User: The target is the transcriptional activator HlyU from Hyphomicrobiales, possibly a single domain of it: MSLLKKLFGIGGASERPAAPTQEIEHNGFTIRATPFENGGRYQLCGIIVGSDGVEEKFIRADAFGSLEEAVDMTFFKGKQIIDLRNARMPS
The starting minibinder, 71 residues long, is: DRRELRIAYRIAERLMKRVDRQLDFLARLAKREPLSGEERRRIKSIYKRLSAMASELFEIIEELKEALLGD

Predicted starting complex, target first:
């Protein structure tokens, strides 16, 4: 059952808006940008998905005035996390 | 009382910002310095621990926000 609930709220009672999720791939991982509104700004927040499907959420203190900035910075930070996990990046 | 909760909330936000600054510093250090494999392993371990702290601080901040809204 796909959760393609775009026609109407899925879960019904939840008021979490279904904002379009943006993703990029980096070194075999997927970075999903999930910024959310916080105090009139967009909080830096994302999920790293490994090839085994394990998801690890990350959040940082930064918040931005536009969704586009928050998404860009989420991807930038996600790449840093992935690069640090791959101890062999530098040869 | 609600004033104390707001103070606790602001303190938690400041702590999270400081942890985030340390995460940025470690990432830059690991990328720009010629580090040994042992040094890189240590930096990765510290980074992972600080990243987990940021996630915990976020949850604390959300709980404080809920308490402030529920009052």
């Amino acid at each position: 059952m796909s959760l393609l609930k775009k026609l109407f709220g899925i879960g019904g009672a939840s008021e979490r808006p279904a904002a379009p999720t943006q993703e990029i791939e980096h070194n075999g991982f997927t970075i999903r940008a999930t910024p959310f509104e916080n105090g009139g700004r967009y909080q830096l927040c994302g999920i790293i998905v490994g090839s085994d499907g394990v998801e690890e959420k990350f959040i940082r203190a930064d918040a931005f005035g536009s969704l586009e900035e928050a998404v860009d910075m989420t991807f930038f930070k996600g790449k840093q996390i992935i690069d640090l996990r791959n101890a062999r990046m530098p040869s | 009382d609600r004033r104390e909760l707001r103070i606790a909330y602001r303190i938690a936000e400041r702590l999270m910002k400081r942890v985030d600054r340390q995460l940025d510093f470690l990432a830059r250090l690991a990328k720009r310095e010629p580090l040994s494999g042992e040094e890189r392993r240590r930096i990765k371990s510290i980074y992972k621990r600080l990243s987990a702290m940021a996630s915990e601080l976020f949850e604390i901040i959300e709980e404080l926000k809920e308490a402030l809204l529920g009052d």
Where do they meet?

Advisor: Two binder helices lie against a target strand that carries Ile59 and Arg60, and against a target helix bearing Lys77, Gln80, Ile81 and Leu84. Binder Asp20 and Asp24 form salt bridges with target Arg60, while binder Phe58 rests against target Phe36 and Ile59. Every structure and binding outcome here is computed, not measured.

User: What does the binder mutant Ala30→Asp/Arg40→Asn/Phe58→Leu do?

Advisor: Predicted binding is weaker, and the mutant has no reliable placement on the target. Ala30 only grazes target Leu84, and Arg40 has no consistent partner. Shrinking Phe58 may cost hydrophobic contact with target Phe36 and Ile59, but the three effects cannot be separated. The starting design remains the parent sequence.

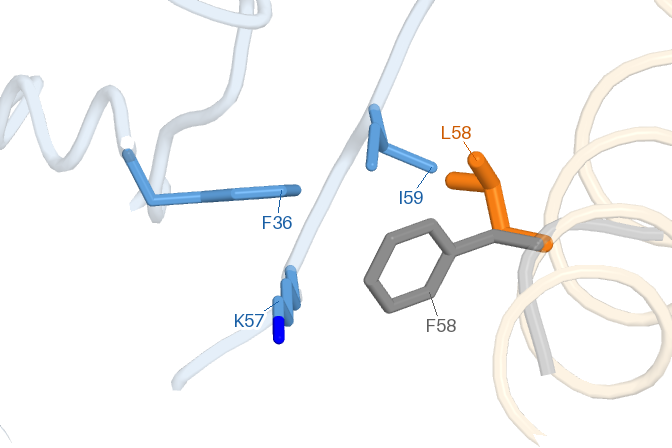
Phe58→Leu is overlaid on the parent pose near target Phe36, Lys57 and Ile59, with the old side chain gray, the new one orange and target residues blue. In every panel, a dashed line is a polar contact in that particular model; the text goes by what most predictions agree on, which may be fewer bonds.

User: What about Ser55→Leu?

Advisor: Predicted binding is stronger. On the binder's second helix, serine hardly reaches target Lys57 and Ile59, whereas leucine lies against both and against the target's own Phe58. The larger nonpolar side chain probably covers strand surface that serine leaves open. This mutant becomes the parent sequence.

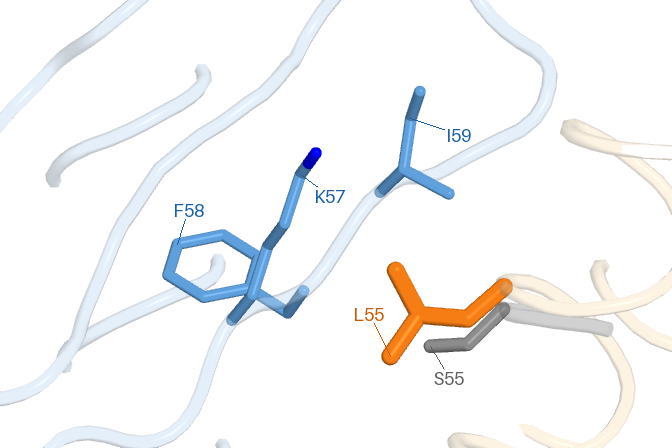
Ser55→Leu is shown with target Lys57, Phe58 and Ile59.

User: And Lys48→Arg?

Advisor: Predicted binding is essentially unchanged. This second-helix position keeps its positive charge, and neither side chain makes lasting contact with the target. Lys48 stays.

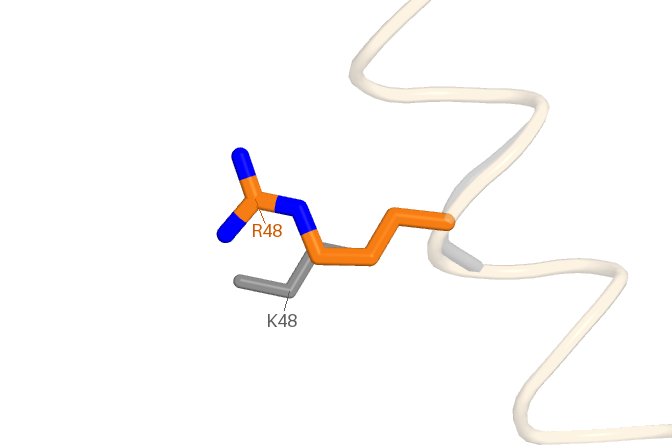
Lys48→Arg is shown with no target residue close enough to draw.

User: How does Asp20→Thr/Arg41→His/Glu62→Tyr fare?

Advisor: Predicted binding is much weaker, with no dependable pose. In the parent, first-helix Asp20 pairs with target Arg60 and hydrogen-bonds to the backbone of target Ala61. Glu62 hydrogen-bonds to target Asn38, while Arg41 has no regular partner. Either set of polar contacts could matter, and the mutant is dropped.

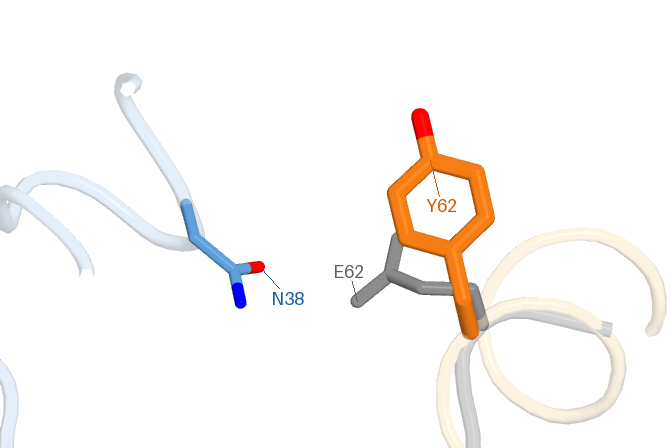
Glu62→Tyr is overlaid on the parent pose beside target Asn38.

User: What happens with Asp20→His alone?

Advisor: Predicted binding weakens sharply, and the complex can no longer be modelled with confidence. This isolates position 20 as sensitive. Histidine's ring may fit poorly where aspartate nestles against target Arg60 and Ala61, so the parent keeps Asp20.

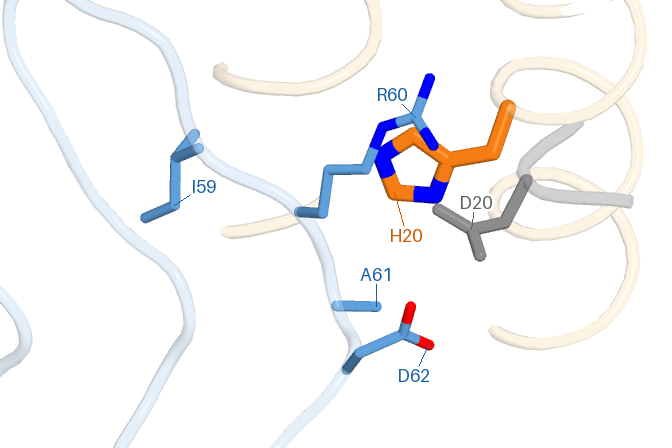
Asp20→His is shown with target Ile59, Arg60, Ala61 and Asp62.

User: And Asp20→Glu/Glu62→Tyr?

Advisor: The prediction is for much weaker binding, without a trustworthy pose, so neither substitution is kept. Glutamate preserves the charge at position 20 but reaches farther, which could upset the hydrogen bond to target Ala61. Tyr62 also replaces the partner of target Asn38, so the cause is ambiguous.

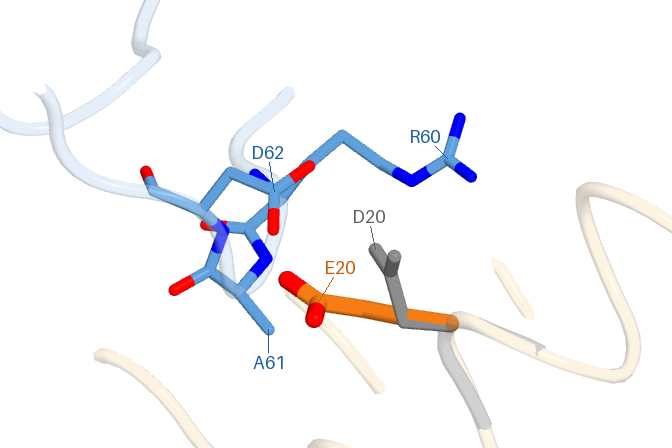
Asp20→Glu is overlaid on the parent pose near target Arg60, Ala61 and Asp62.

User: What does Ala54→Met/Leu69→Ala do?

Advisor: It makes predicted binding much stronger. Ala54 just brushes target Ile59, while methionine stretches from the second helix across target Ile59, Arg60 and Ala61. Position 69 stays clear of the target, so Met54 is the likelier contributor, though it is not tested alone.

Elsewhere, binder Phe58 gains target Leu4, binder Arg40 hydrogen-bonds to the backbone of target Arg88, and binder Met16 loses touch with target Arg60. Both substitutions join the parent sequence.

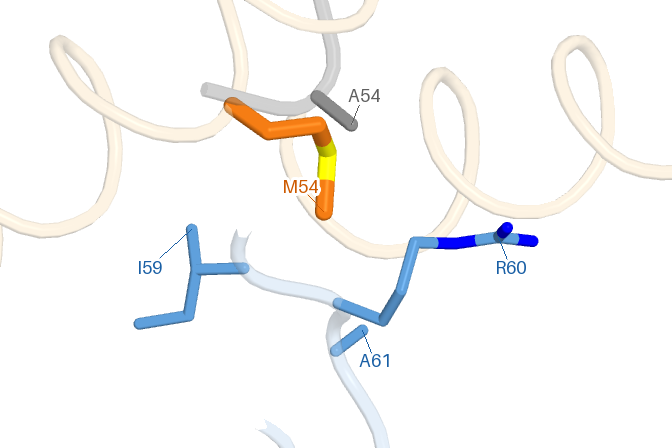
Ala54→Met is shown with target Ile59, Arg60 and Ala61.

User: What about Ser36→Thr?

Advisor: Predicted binding stays about level. This loop serine skims target Pro90, and threonine has no persistent contact. Binder Ala27 also loses target Gln80, and binder Arg40 loses its bond to target Arg88, suggesting that these contacts contribute little. Ser36 stays.

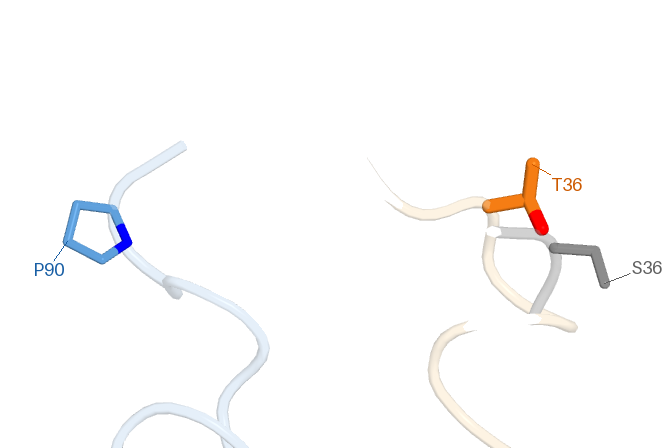
Ser36→Thr is shown with target Pro90.

User: And Pro34→Glu?

Advisor: There is no appreciable change in predicted binding. Neither proline nor glutamate engages the target from this loop position, so the added charge finds no steady partner. The parent keeps Pro34.

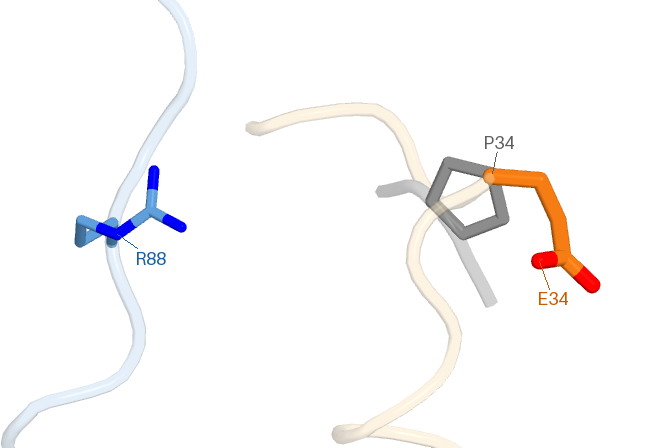
Pro34→Glu is shown with target Arg88.

User: How does Asp20→Gln/Glu33→Asn compare?

Advisor: Its predicted binding is weaker, and it is set aside. Gln20 still touches target Arg60 and hydrogen-bonds to the backbone of target Ala61, but Arg60 loses its salt bridges to binder positions 20 and 24, taking hydrogen bonds from binder Tyr47 and Ser51 instead. Binder Leu55 loses target Leu4, and binder Arg40 loses target Arg88. Loop position 33 makes no contact either way. Glutamine may be somewhat long for the site, though its effect is not isolated.

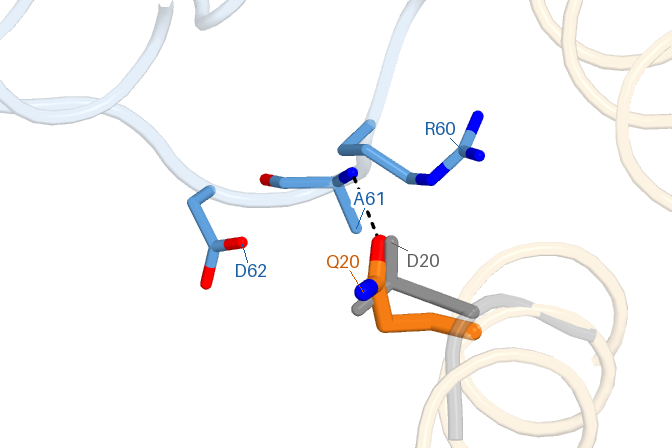
Asp20→Gln is shown with target Arg60, Ala61 and Asp62.

User: What about Asp20→Ile/Leu55→Glu?

Advisor: Far weaker binding is predicted, and no convincing pose emerges. Isoleucine's side chain cannot hydrogen-bond as Asp20 does. Glutamate puts a charge where Leu55 meets target Leu4, Lys57, Phe58 and Ile59, a largely nonpolar patch. Either could be harmful, and the parent stands.

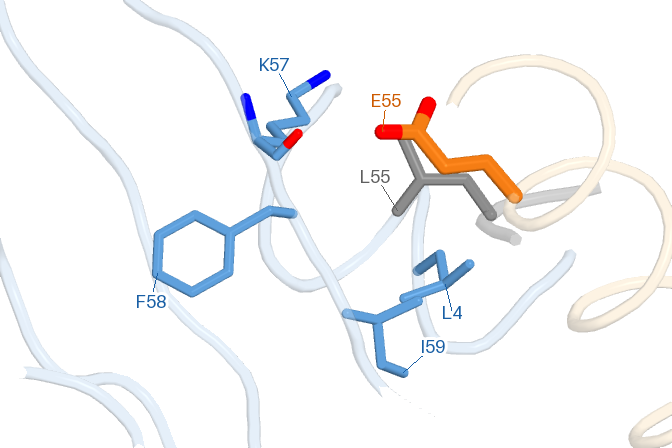
Leu55→Glu is overlaid on the parent pose near target Leu4, Lys57, Phe58 and Ile59.

User: And Glu62→Ser?

Advisor: Predicted binding is about the same. In this parent, Glu62 only grazes target Asn38, and serine makes similarly faint contact with target Leu3 and Leu7. Binder Arg40 again loses its bond to target Arg88. The glutamate appears dispensable, but with no gain from serine it stays.

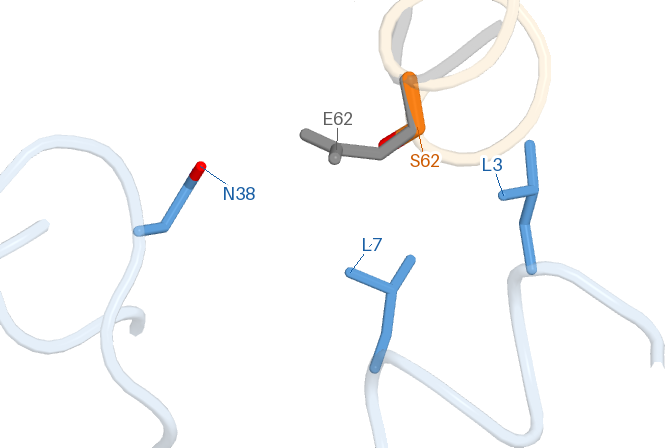
Glu62→Ser is shown with target Leu3, Leu7 and Asn38.

User: What does Asp20→Tyr/Leu23→Tyr do?

Advisor: Predicted binding drops steeply, and the binder's position becomes uncertain. Asp20 and Leu23 sit a helical turn apart, both against target Arg60. Two bulky rings there may crowd the arginine, and neither is carried forward.

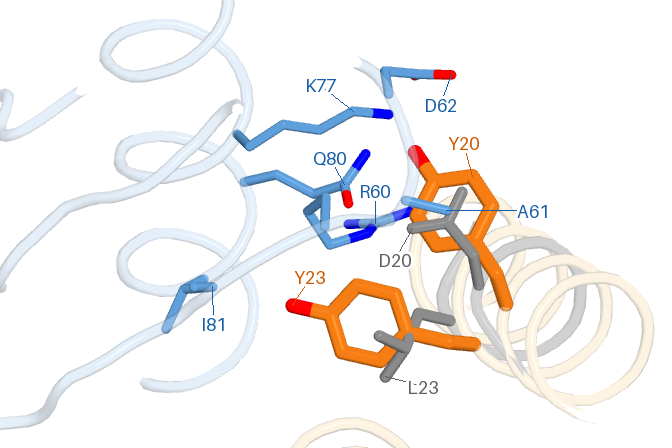
Asp20→Tyr/Leu23→Tyr is overlaid on the parent pose near target Arg60, Ala61, Lys77 and Ile81.

User: How about Met16→Phe/Asp20→Asn/Glu59→Ala?

Advisor: Predicted binding is stronger. On the first helix, Phe16 reaches target Arg60 as well as Ala61, where methionine touches only Ala61. Asn20 keeps aspartate's size and its hydrogen bond to the Ala61 backbone, while removing a negative charge close to target Asp62. On the second helix, Ala59 gives up a hydrogen bond to target Ser2 and lightly touches target Leu4 and Phe8.

Target Arg60 again trades its salt bridges for hydrogen bonds to binder Tyr47 and Ser51. Binder Phe58 gains target Leu7, while binder Leu55 and Arg40 lose target Leu4 and Arg88, respectively. Much of this also happens in the Gln20 mutant, so the rearrangement alone does not explain the gain. No single substitution can take the credit, and all three enter the parent sequence.

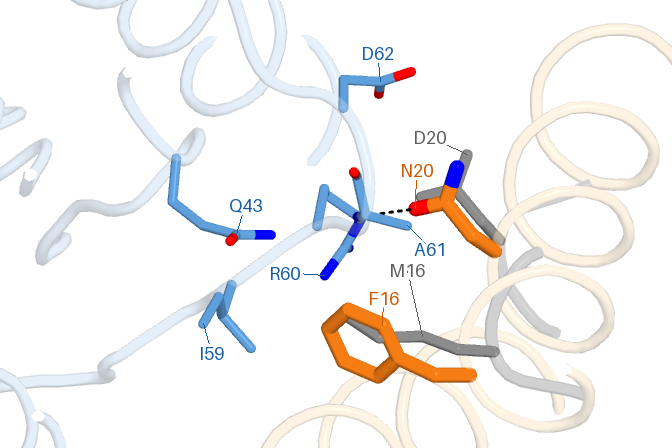
Met16→Phe and Asp20→Asn are shown with target Gln43, Ile59, Arg60, Ala61 and Asp62.

User: What happens with Phe58→Ala?

Advisor: Predicted binding is much weaker. The binder's phenylalanine touches target Leu3, Leu7, Phe36 and Ile59, and alanine retains only Ile59. The ring evidently fills a hydrophobic space that a methyl group cannot, so Phe58 stays.

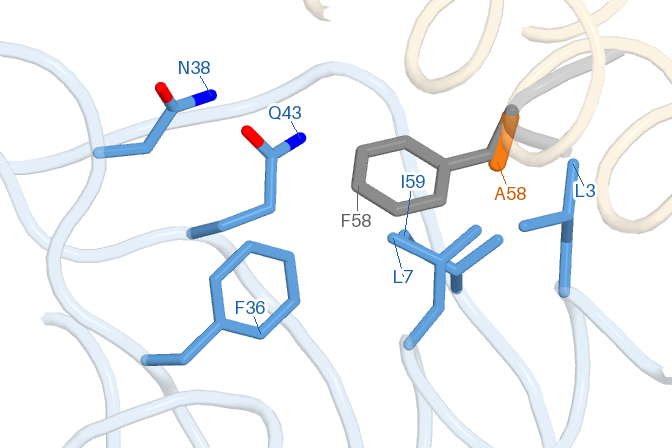
Phe58→Ala is shown with target Leu3, Leu7, Phe36 and Ile59.

User: And Asn20→Arg/Phe58→Asn/Glu63→Leu?

Advisor: This mutant is predicted to bind far more weakly, with no credible pose, and is dropped. Arg20 would put a long, positive side chain beside target Arg60, and Asn58 a small polar one in the hydrophobic cluster. Glu63 has only glancing contact with target Leu4, so the other two substitutions are the likelier causes.

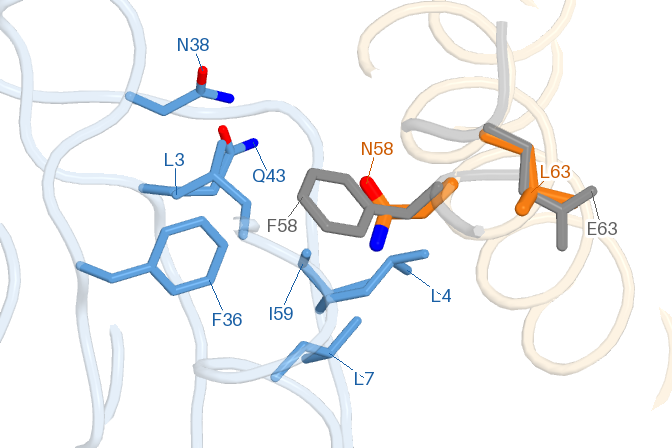
Phe58→Asn and Glu63→Leu are overlaid on the parent pose near target Leu3, Leu4, Leu7, Phe36 and Ile59.

User: What about Leu55→Met/Phe58→His/Glu66→Val?

Advisor: Predicted binding weakens, and the binder shifts on the target. His58 keeps target Phe36 and Ile59 and meets target Glu15, but loses Leu3 and Leu7. Met55 trades target Leu7 for target Phe58, and Val66 loses glutamate's hydrogen bond to target Ser2. Binder Met54 also leaves target Ala61, and binder Glu62 leaves target Leu3 and Leu4. Lost contact with the target's N-terminal helix may explain the decline. The parent is retained.

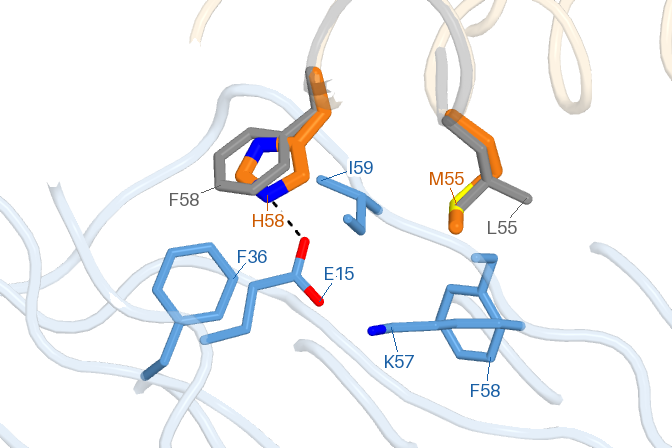
Leu55→Met and Phe58→His are shown with target Glu15, Phe36, Lys57, Phe58 and Ile59.

User: How does Phe58→Ala/Ala59→Glu fare?

Advisor: Predicted binding is again much weaker, this time without a reliable pose. Restoring the original glutamate at position 59, where alanine skims target Leu4 and Phe8, does not make up for losing the ring. Neither substitution is kept.

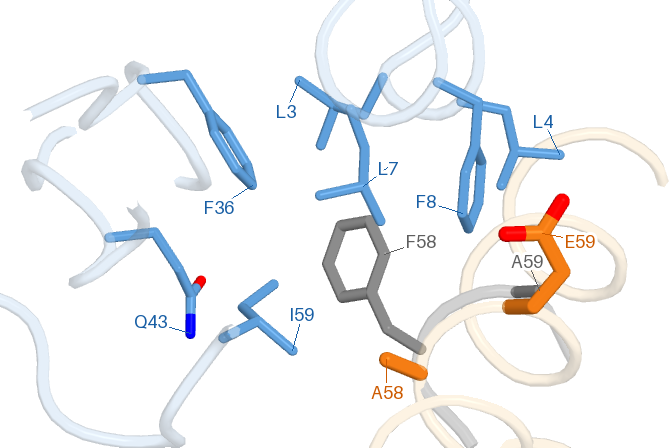
Phe58→Ala/Ala59→Glu is overlaid on the parent pose near target Leu3, Leu4, Leu7, Phe8, Phe36 and Ile59.

User: Which design comes out best overall?

Advisor: The one carrying Met16→Phe/Asp20→Asn/Ala54→Met/Ser55→Leu/Glu59→Ala/Leu69→Ala. Its predicted binding is much stronger than the starting design's, and its interface is modelled with confidence.

Its sequence is: DRRELRIAYRIAERLFKRVNRQLDFLARLAKREPLSGEERRRIKSIYKRLSAMMLELFAIIEELKEALAGD

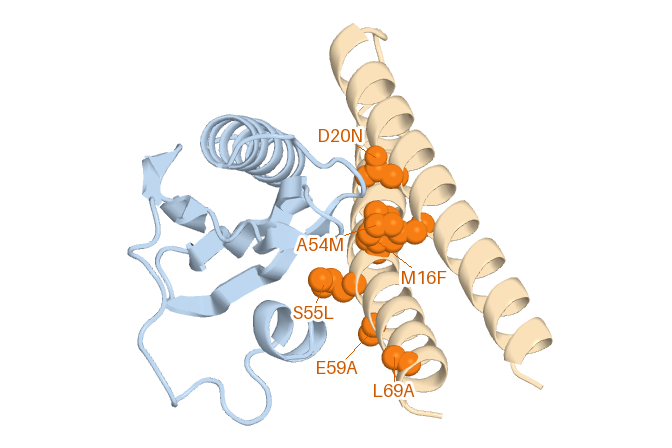
The final complex is shown with the target pale blue, the binder pale orange and side chains that differ from the start as orange spheres.

User: So what does this target want from a binder?

Advisor: The predictions favor large nonpolar side chains along the target strand. Binder Phe58 fills the space among target Leu3, Leu7, Phe36 and Ile59, and Leu55 does better than serine beside target Lys57 and Ile59. Met54 and Phe16 cover target Arg60 and Ala61, though each arrives with other substitutions.

At binder position 20, they favor a short polar side chain, asparagine or aspartate, that hydrogen-bonds to the backbone of target Ala61. A salt bridge to target Arg60 appears optional, since the best design holds that residue with binder Tyr47 and Ser51. Nearby, Tyr47 also rests against target Ile81 and Leu84, and binder Asp24 pairs with target Lys77.

The predictions argue against smaller or more polar residues at binder position 58, and against longer, bulkier or β-branched ones at position 20, although only Ala58 and His20 are tested alone. The substitutions tried at binder positions 34, 36 and 48, and serine at 62, make little predicted difference.